The target was the flavodoxin-like fold domain-containing protein of Tetrapisispora blattae.

Target sequence: MKKKKNQANVTNKMTNSSLTSQSKNALIVLAHPESHSLNHSLMEATVKDLKSKGYQVKVSDLYAMNWDAFVKRSDFKNVTEVQAVSMLEASGRAYTEKALTEDVMEEQAKIEWADLIIFQFPLWWYSMPAILKGWFDRVFSNGFAYGFGFPRDDDIFSKKKALIMVTIGAEEKRFSRKDAYCSTDVLL

Starting minibinder: MSKSYKGLSAAQISLIALQKALAMMEKDPDETLEEEGFSITKKITEDGGKIAILILYIDEKLEEKEQ

Backbone model:
């Protein structure tokens, strides 16, 4: 609840609502297998900086979580064993009926909670690591992130900020220079 | 106009880039910033959200050895 639920000002808590005190909530989704990597160090520095700015911070360290990156039929707990499923339809129904797996619903709750979402990863094969792609595949389900009921009535995505922090090594930097035809801007 | 960050570590440059990206996301107009060592492209989505892509050009193989 807002900090203005103090009981002393019942009739006045509706006035000056333009002075809303909102918590600042940040989610960092990190995809790097090495805890001593630059990406991990950047995540730690980012957490420290955000906290100094008043953010509450949660981290989804996908490799440390052993994140299951593959969409599976078992992701949809409301699907019968004997019927063929459309993945699009099944994911949308599972979202609406709260029948997705707990790991996915926990990530969706972190997204709903966050005002700022940061994705921290290295560029591998001119794209994000497979584990992060799998996180998107499973977490950004129909109904939650697209499709059913969009645009959403509850406005959870319209005020969010997303920051994609990609690190590129020396060989990728060479391909991103004007000497290379295809830049990272084209591939991402 | 680009700015040089000679003498700074990859972590220091990355923190500078982060702070600039966060500041750019507080503004409304779309913006691109290209600096030595990173680029930032910030856009406002059709639903009013804000997205920024920060590309950091860093040699991860050398991060632990160069301090």
């Amino acid at each position: 609840m807002k900090k203005k639920k103090n009981q002393a000002n019942v009739t006045n808590k509706m006035t000056n609502s333009s002075l809303t005190s909102q918590s600042k909530n940040a989610l960092i989704v990190l995809a790097h297998p090495e805890s001593h990597s630059l990406n991990h160090s950047l995540m730690e520095a980012t957490v420290k900086d955000l906290k100094s700015k008043g953010y509450q911070v949660k981290v989804s360290d996908l490799y440390a979580m052993n994140w299951d990156a593959f969409v599976k039929r078992s992701d949809f707990k409301n699907v019968t064993e004997v019927q063929a499923v459309s993945m699009l339809e099944a994911s949308g129904r599972a979202y609406t009926e709260k029948a997705l797996t707990e790991d996915v619903m926990e990530e969706q709750a972190k997204i709903e909670w966050a005002d700022l979402i940061i994705f921290q990863f290295p560029l591998w094969w001119y794209s994000m690591p497979a584990i992060l792609k799998g996180w998107f595949d499973r977490v950004f389900s129909n109904g939650f992130a697209y499709g059913f009921g969009f645009p959403r009535d509850d406005d959870i995505f319209s005020k969010k900020k997303a920051l994609i922090m990609v690190t590129i090594g020396a060989e990728e930097k060479r391909f991103s220079r004007k000497d290379a035809y295809c830049s990272t801007d084209v591939l991402l | 106009m680009s700015k040089s960050y000679k003498g700074l570590s990859a972590a220091q440059i990355s923190l500078i880039a982060l702070q600039k990206a966060l500041a750019m996301m507080e503004k409304d107009p779309d913006e691109t910033l290209e600096e030595e060592g990173f680029s930032i492209t910030k856009k406002i989505t059709e639903d009013g959200g804000k997205i920024a892509i920060l590309i950091l050009y860093i040699d991860e193989k050398l991060e632990e050895k160069e301090q």

All structures and binding outcomes described here were predicted by computation, and none was measured.

## Step 1: Glu26Lys + Ile55Val + Glu63Gln

The Glu26Lys + Ile55Val + Glu63Gln variant was predicted to bind far less strongly than the starting design, which remained the current lead. In the binder's first helix, Glu26 had formed a salt bridge with target Lys161, and lysine replaced that attraction with a like charge. Val55, on the binder's third strand, still met target Ile168 and added Thr184, while Gln63 lost a faint contact with target Leu38. The charge reversal was a plausible cause, although it was not tested alone.

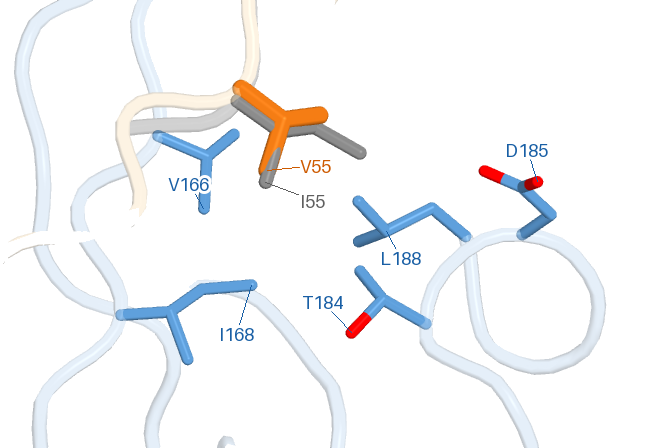
Ile55Val is shown near target Ile168 and Thr184, with the old side chain gray, the new one orange and target residues blue. Only one of the repeated predictions is pictured each time, with dashes for its possible hydrogen bonds; a bond that most other predictions lack is treated as absent in the text.

## Step 2: Leu56Gln

On this prediction, Leu56Gln made binding weaker. The binder's third strand paired with a target strand, and Gln56 preserved the backbone hydrogen bonds to target Val166 and Ile168. However, it lost the leucine's side-chain contact with target Thr167. This suggested that the position needed nonpolar packing as well as strand pairing.

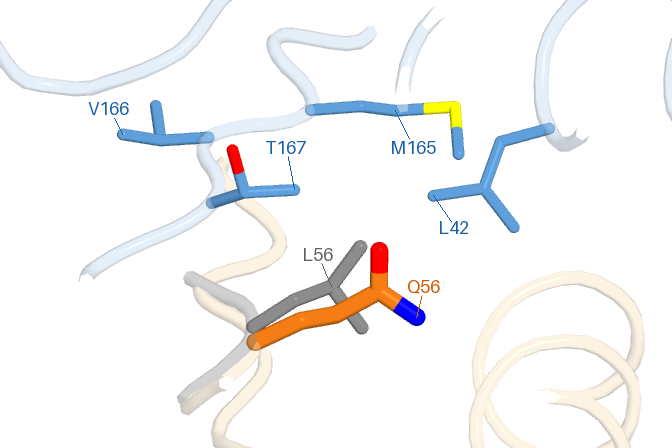
Leu56Gln is shown with target Leu42, Met165, Val166 and Thr167.

## Step 3: Ala10Leu

Adding Ala10Leu to the binder weakened predicted binding. Ala10, in the first helix, had rested against target Leu38, whereas the larger leucine found no lasting partner. New contacts elsewhere, with target Leu188 and Ala170, did not compensate. The site probably suited a small side chain that let the helices approach closely.

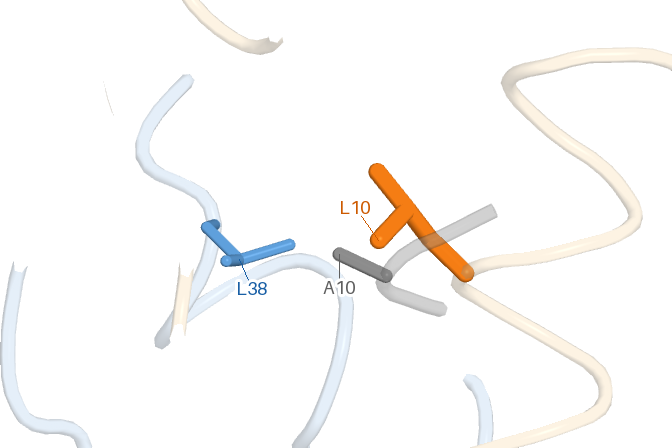
Ala10Leu is shown beside target Leu38.

## Step 4: Ala11Lys + Asp47Asn

With Ala11Lys + Asp47Asn, the binder was expected to bind more strongly, and this variant became the current lead. Ala11 had only grazed target Leu42, while the longer lysine also reached Ser41 and Ala45 on the same helix. In a binder loop, Asn47 shed a negative charge and added target Pro151 to its neighbors Phe157 and Ser158. All these contacts were light, so they did not clearly explain the gain or assign it to either change.

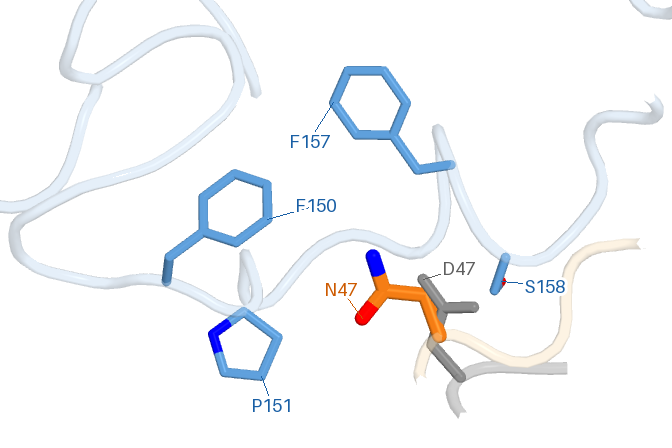
Asp47Asn is shown with target Phe150, Pro151, Phe157 and Ser158.

## Step 5: Leu22Trp + Met25Ser

Modeling suggested that, upon Leu22Trp + Met25Ser, the binder lost a great deal of affinity. Trp22 touched target Leu116 as the leucine had, but Ser25 gave up the methionine's contact with target Lys161. The binder settled in a different position, its strand pairing slipped, and its polar links from Gln19 to target Asp49 and from Glu26 to target Lys161 disappeared. Adding bulk at one helical position while removing it a turn later may have spoiled the fit.

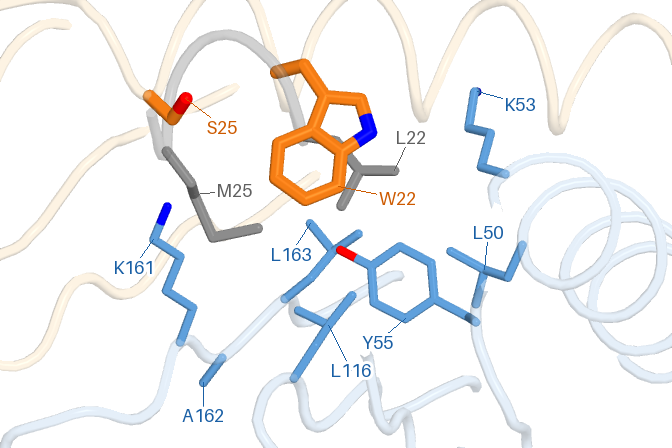
Leu22Trp + Met25Ser is shown with target Leu50, Lys53, Leu116, Lys161 and Leu163.

## Step 6: Lys43Ile + Lys50Arg + Glu60Gln

The predicted affinity of the Lys43Ile + Lys50Arg + Glu60Gln variant came out about even with the current lead, which was kept. Position 43, on the binder's second strand, stayed clear of the target. Arg50 retained the backbone bonds to target Lys160 and Ala162 and added a contact with Lys161, while position 60 traded a faint touch on target Ala170 for one on Gly169. These side chains appeared to be peripheral.

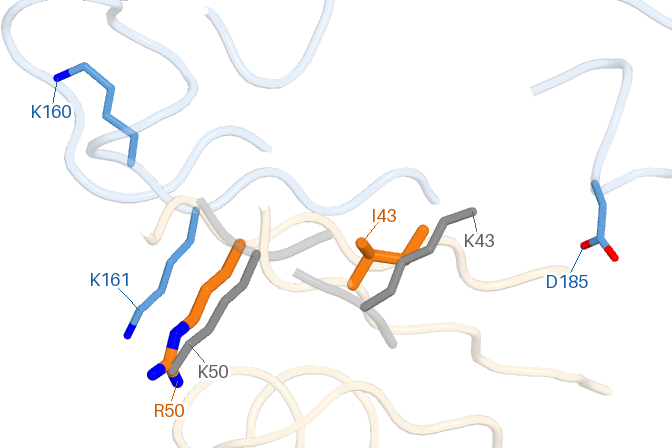
Lys50Arg and Lys43Ile are shown with target Lys160, Lys161 and Asp185.

## Step 7: Ala52Glu

The Ala52Glu variant bound far less strongly than the current lead in the model. Ala52 had sat within the paired strand, its backbone bonded to target Ala162 and Ile164. Glutamate formed a salt bridge with target Lys161, but the Ile164 bond was lost and the binder moved, also separating its Glu26 from Lys161 and its Leu22 from target Leu116. A long, charged side chain apparently could not fit here without disturbing the pairing.

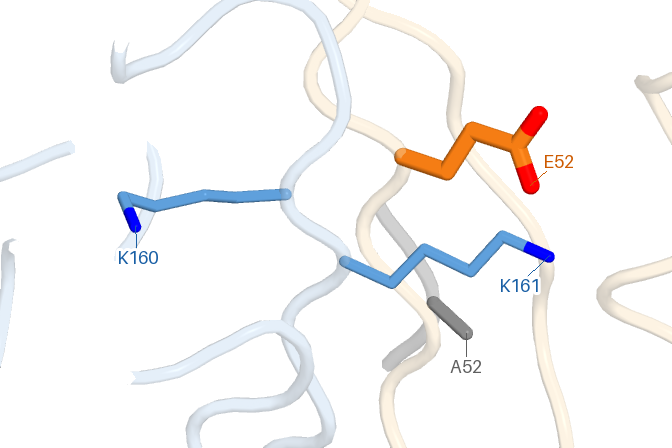
Ala52Glu is shown near target Lys160 and Lys161, with the old binder superimposed on the new pose.

## Step 8: Met25Phe

Met25Phe made predicted binding stronger and was carried into the current lead. Methionine had lain against target Lys161, and phenylalanine covered both that residue and Leu163. The broad, rigid ring probably suited the nonpolar surface formed by the leucine and the lysine's hydrocarbon stem. The gain came even though the binder's first helix lost contacts with target Leu42, Thr46 and Asp49.

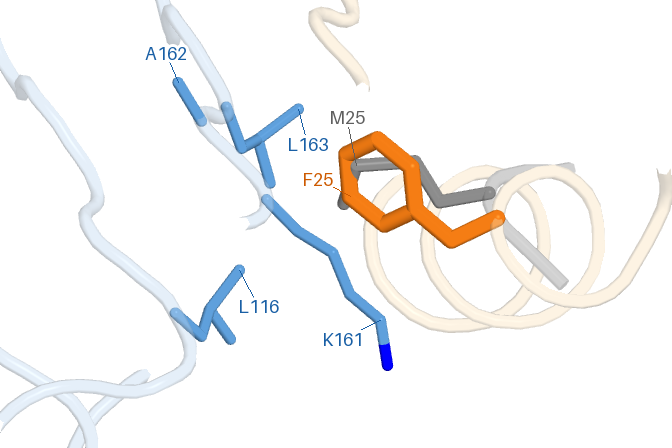
Met25Phe is shown with target Leu116, Lys161, Ala162 and Leu163.

## Step 9: Glu63Ala

Adding Glu63Ala to the binder made essentially no difference to predicted binding, and the change was not kept. Glu63, in the second helix, had leaned against target Lys173, while alanine made no persistent contact. That interaction therefore seemed to contribute little.

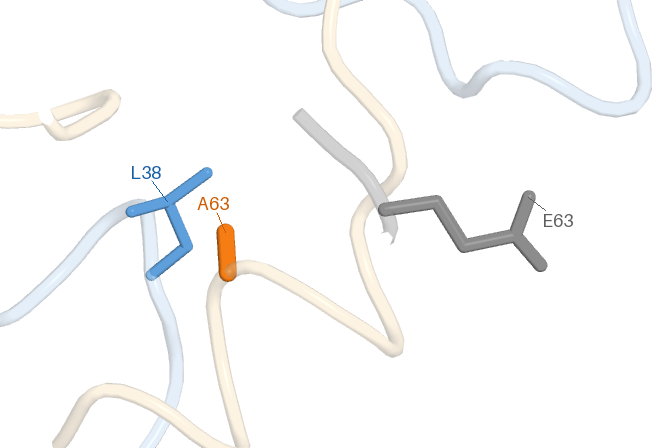
Glu63Ala is shown near target Leu38, with the old binder superimposed on the new pose.

## Step 10: Ser14Tyr + Ala21Val + Gly49Met

With Ser14Tyr + Ala21Val + Gly49Met, the binder was predicted to bind more strongly, and all three changes entered the current lead. Ser14 had scarcely reached target Leu42 and Met165, whereas tyrosine packed against both and hydrogen-bonded to target Thr46. Val21 maintained the contact with target Leu163. On the third strand, Met49 lay against target Phe157 and Lys160, which glycine had only brushed.

Filling underused space probably helped, although no single change could be credited. The salt bridge from binder Glu26 to target Lys161 was lost, so it was not indispensable in this design.

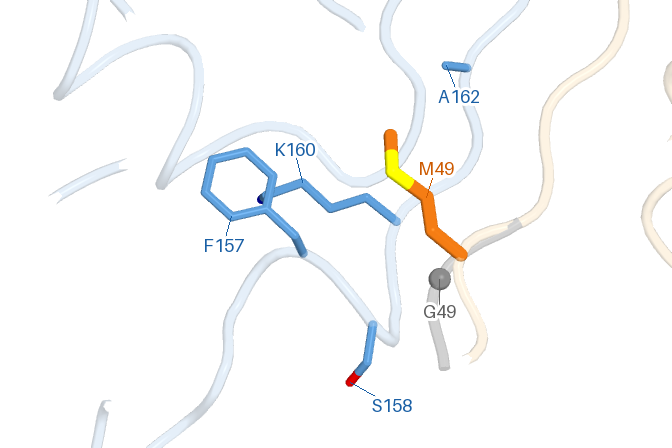
Gly49Met is shown with target Phe157, Ser158, Lys160 and Ala162.

## Step 11: Lys43Arg

Modeling suggested that, upon Lys43Arg, the binder retained about the same affinity, and the current lead stood. Neither side chain engaged the target consistently. An exchange that preserved charge away from the interface had little to alter.

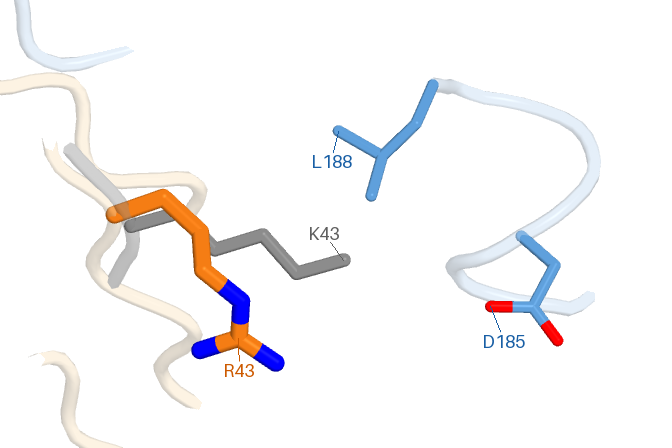
Lys43Arg is shown with target Asp185 and Leu188.

## Step 12: Leu18Gln + Met49Arg

The computed affinity of the Leu18Gln + Met49Arg variant came out far behind the current lead. Leu18 had loosely contacted target Thr46, Asp49 and Leu163, and glutamine replaced this with a hydrogen bond to Thr46. Arg49 stayed against target Phe157, formed a salt bridge with Asp155 and bonded to the backbone of Ala145.

Meanwhile, binder Lys50 lost its backbone bond to target Lys160, and binder Phe25 left target Leu116. Polar groups must shed water to enter an interface, and the new bonds may not have repaid that cost or the lost contacts.

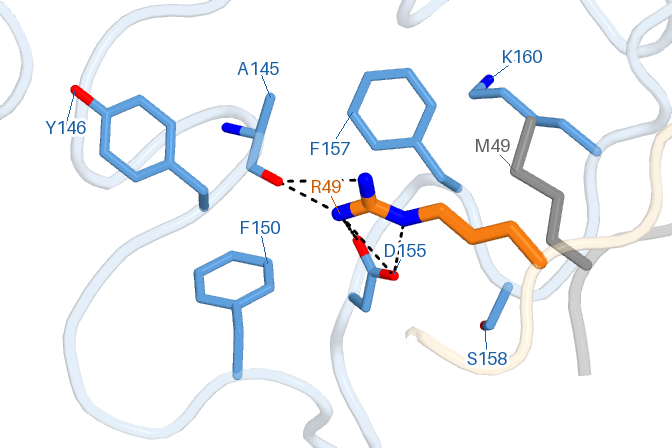
Met49Arg is shown with target Ala145, Asp155, Phe157 and Lys160.

## Step 13: Ile51Ala + Leu54Met

The Ile51Ala + Leu54Met variant was predicted to bind far less strongly than the current lead. On the paired strand, position 51 exchanged light contacts with target Ala162 and Ile164 for one with Leu188. Met54 kept the leucine's backbone bonds and its contact with target Met165, and added Leu163.

These local contacts did not explain the loss. Elsewhere, binder Lys50 lost its bond to target Lys160 and binder Leu56 left target Met165, suggesting that the strand was seated less well.

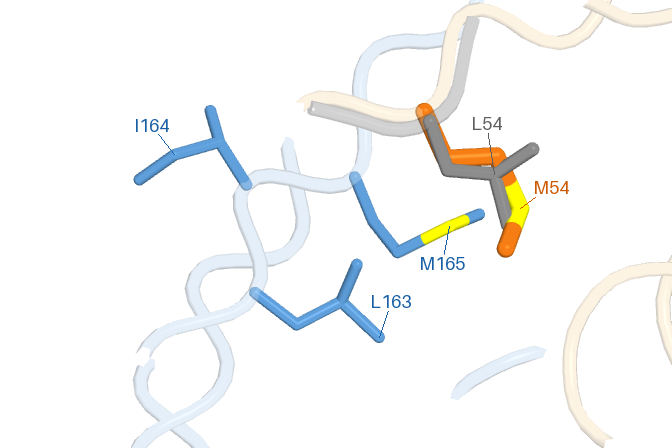
Leu54Met is shown with target Leu163, Ile164 and Met165.

## Step 14: Tyr14Trp + Ala52Thr

On this prediction, Tyr14Trp + Ala52Thr made binding much weaker. Trp14 preserved the tyrosine's interactions with target Leu42, Thr46 and Met165 and also reached Gln120. Thr52 kept its backbone bonds and added a contact with target Leu163.

However, binder Met49 and Lys50 both lost their hold on target Lys160, and binder Leu56 left target Met165. Either enlarged side chain may have crowded the interface, and crowding at position 52 would agree with step 7.

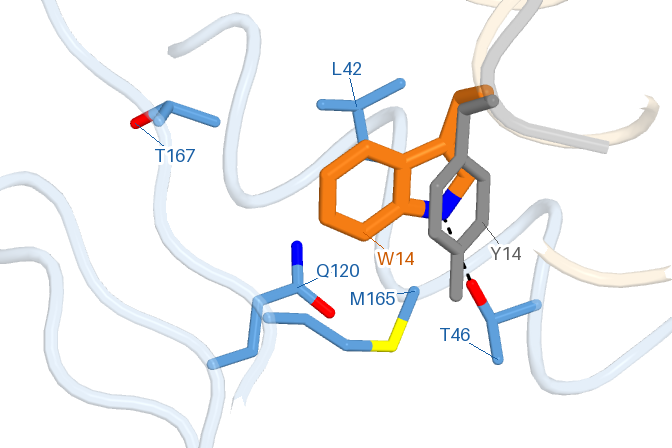
Tyr14Trp is shown with target Leu42, Thr46, Gln120 and Met165.

## Step 15: Glu63Leu

Adding Glu63Leu to the binder left predicted binding about the same, so it was not adopted. Glutamate had no stable partner in the current lead, whereas leucine reached target Leu38. Together with step 9, this suggested that a contact at this edge of the interface counted for little.

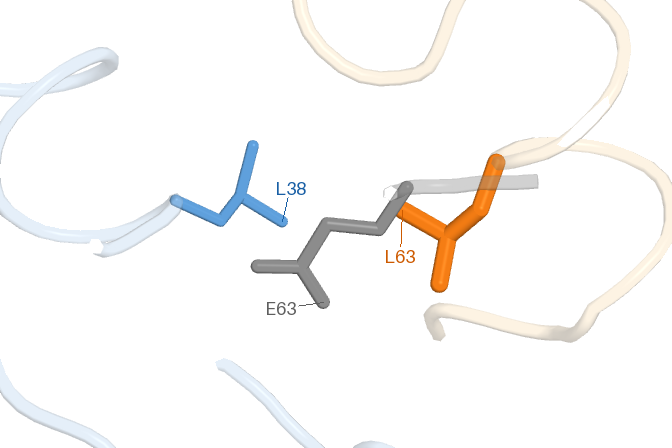
Glu63Leu is shown beside target Leu38.

## Step 16: Ile51Val

With Ile51Val, the binder was expected to bind about as strongly, and the current lead was retained. Isoleucine had lightly touched target Ala162 and Ile164, while valine sat more firmly against Ala162. Both residues are nonpolar and branched at the beta carbon, which suits a strand and probably made them interchangeable.

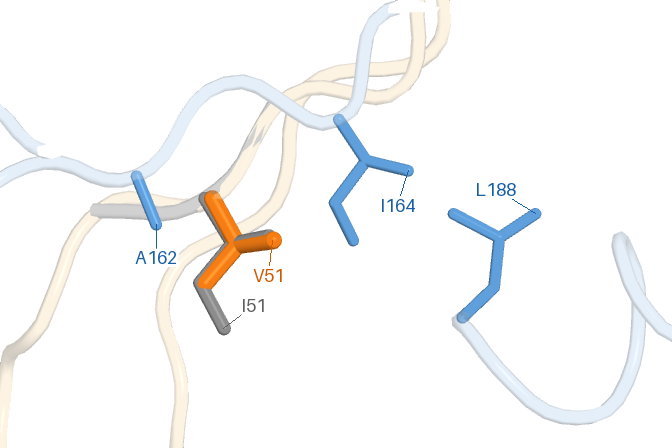
Ile51Val is shown with target Ala162, Ile164 and Leu188.

## Step 17: Ile55Met

Modeling suggested that, upon Ile55Met, the binder's affinity stayed roughly level, and the change was set aside. Methionine lay against target Ile168 just as isoleucine had. The site appeared to accept either nonpolar shape.

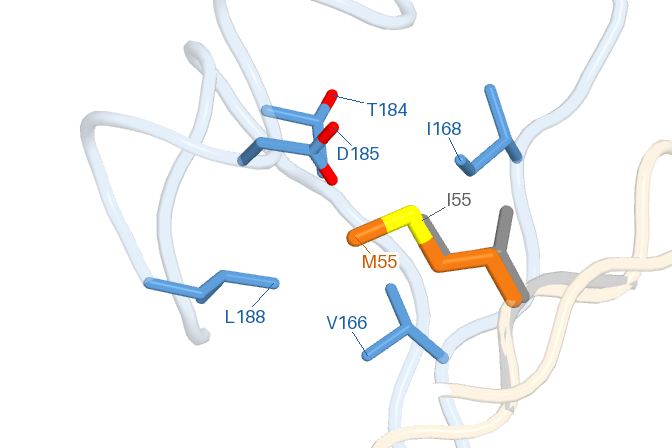
Ile55Met is shown with target Val166, Ile168, Thr184 and Leu188.

## The resulting design

The best design was the lead established in step 10, carrying Ala11Lys + Ser14Tyr + Ala21Val + Met25Phe + Asp47Asn + Gly49Met. It was predicted to bind far more strongly than the starting design, and its interface was modeled with confidence.

Final sequence: MSKSYKGLSAKQIYLIALQKVLAMFEKDPDETLEEEGFSITKKITENGMKIAILILYIDEKLEEKEQ

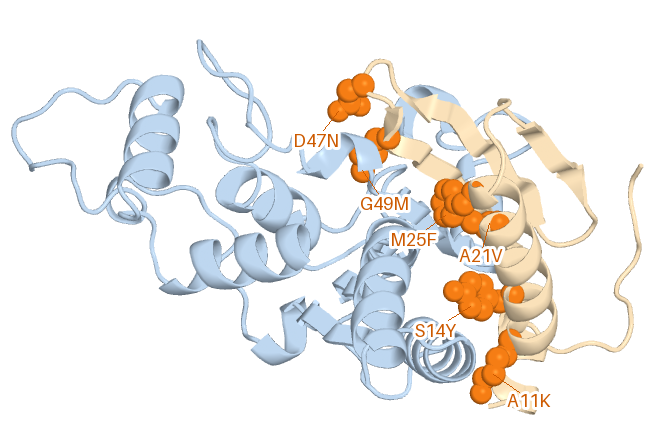
The whole final complex is shown with the target pale blue, the binder pale orange and side chains that differ from the start as orange spheres.

## What the predictions favored

The predictions favored a binder whose third strand paired, through the backbones of residues 50, 52, 54, 56 and 58, with the target stretch from Lys160 to Ala170. This strand worked best with a small alanine at 52 and nonpolar side chains at 49 and from 53 to 58. Binder Met49 covered target Phe157, while Leu54 and Leu56 met target Met165.

The binder's first helix supplied the other half of the interface. The favored arrangement placed a small residue at 10 against target Leu38, tyrosine at 14 among target Leu42, Thr46 and Met165, and phenylalanine at 25 over target Leu116, Lys161 and Leu163. Binder Leu15, Leu18, Val21 and Leu22 lined the same face. In the final model, binder Lys11 hydrogen-bonded to target Ser41, and binder Gln19 to target Asp49 and Lys53. Of the gains, only Met25Phe was isolated.

Binder positions 43 and 63 tolerated substitution, as did 51 and 55 for the similar nonpolar residues tested alone. The predictions argued against leucine at 10, glutamate at 52 and glutamine at 56. With less certainty, because the changes came in groups, they also disfavored lysine at 26, more bulk at 14, 22 or 52, serine at 25, polar residues at 18 and 49, and Ile51Ala + Leu54Met. New hydrogen bonds and salt bridges did not rescue variants in which the strand pairing was disturbed.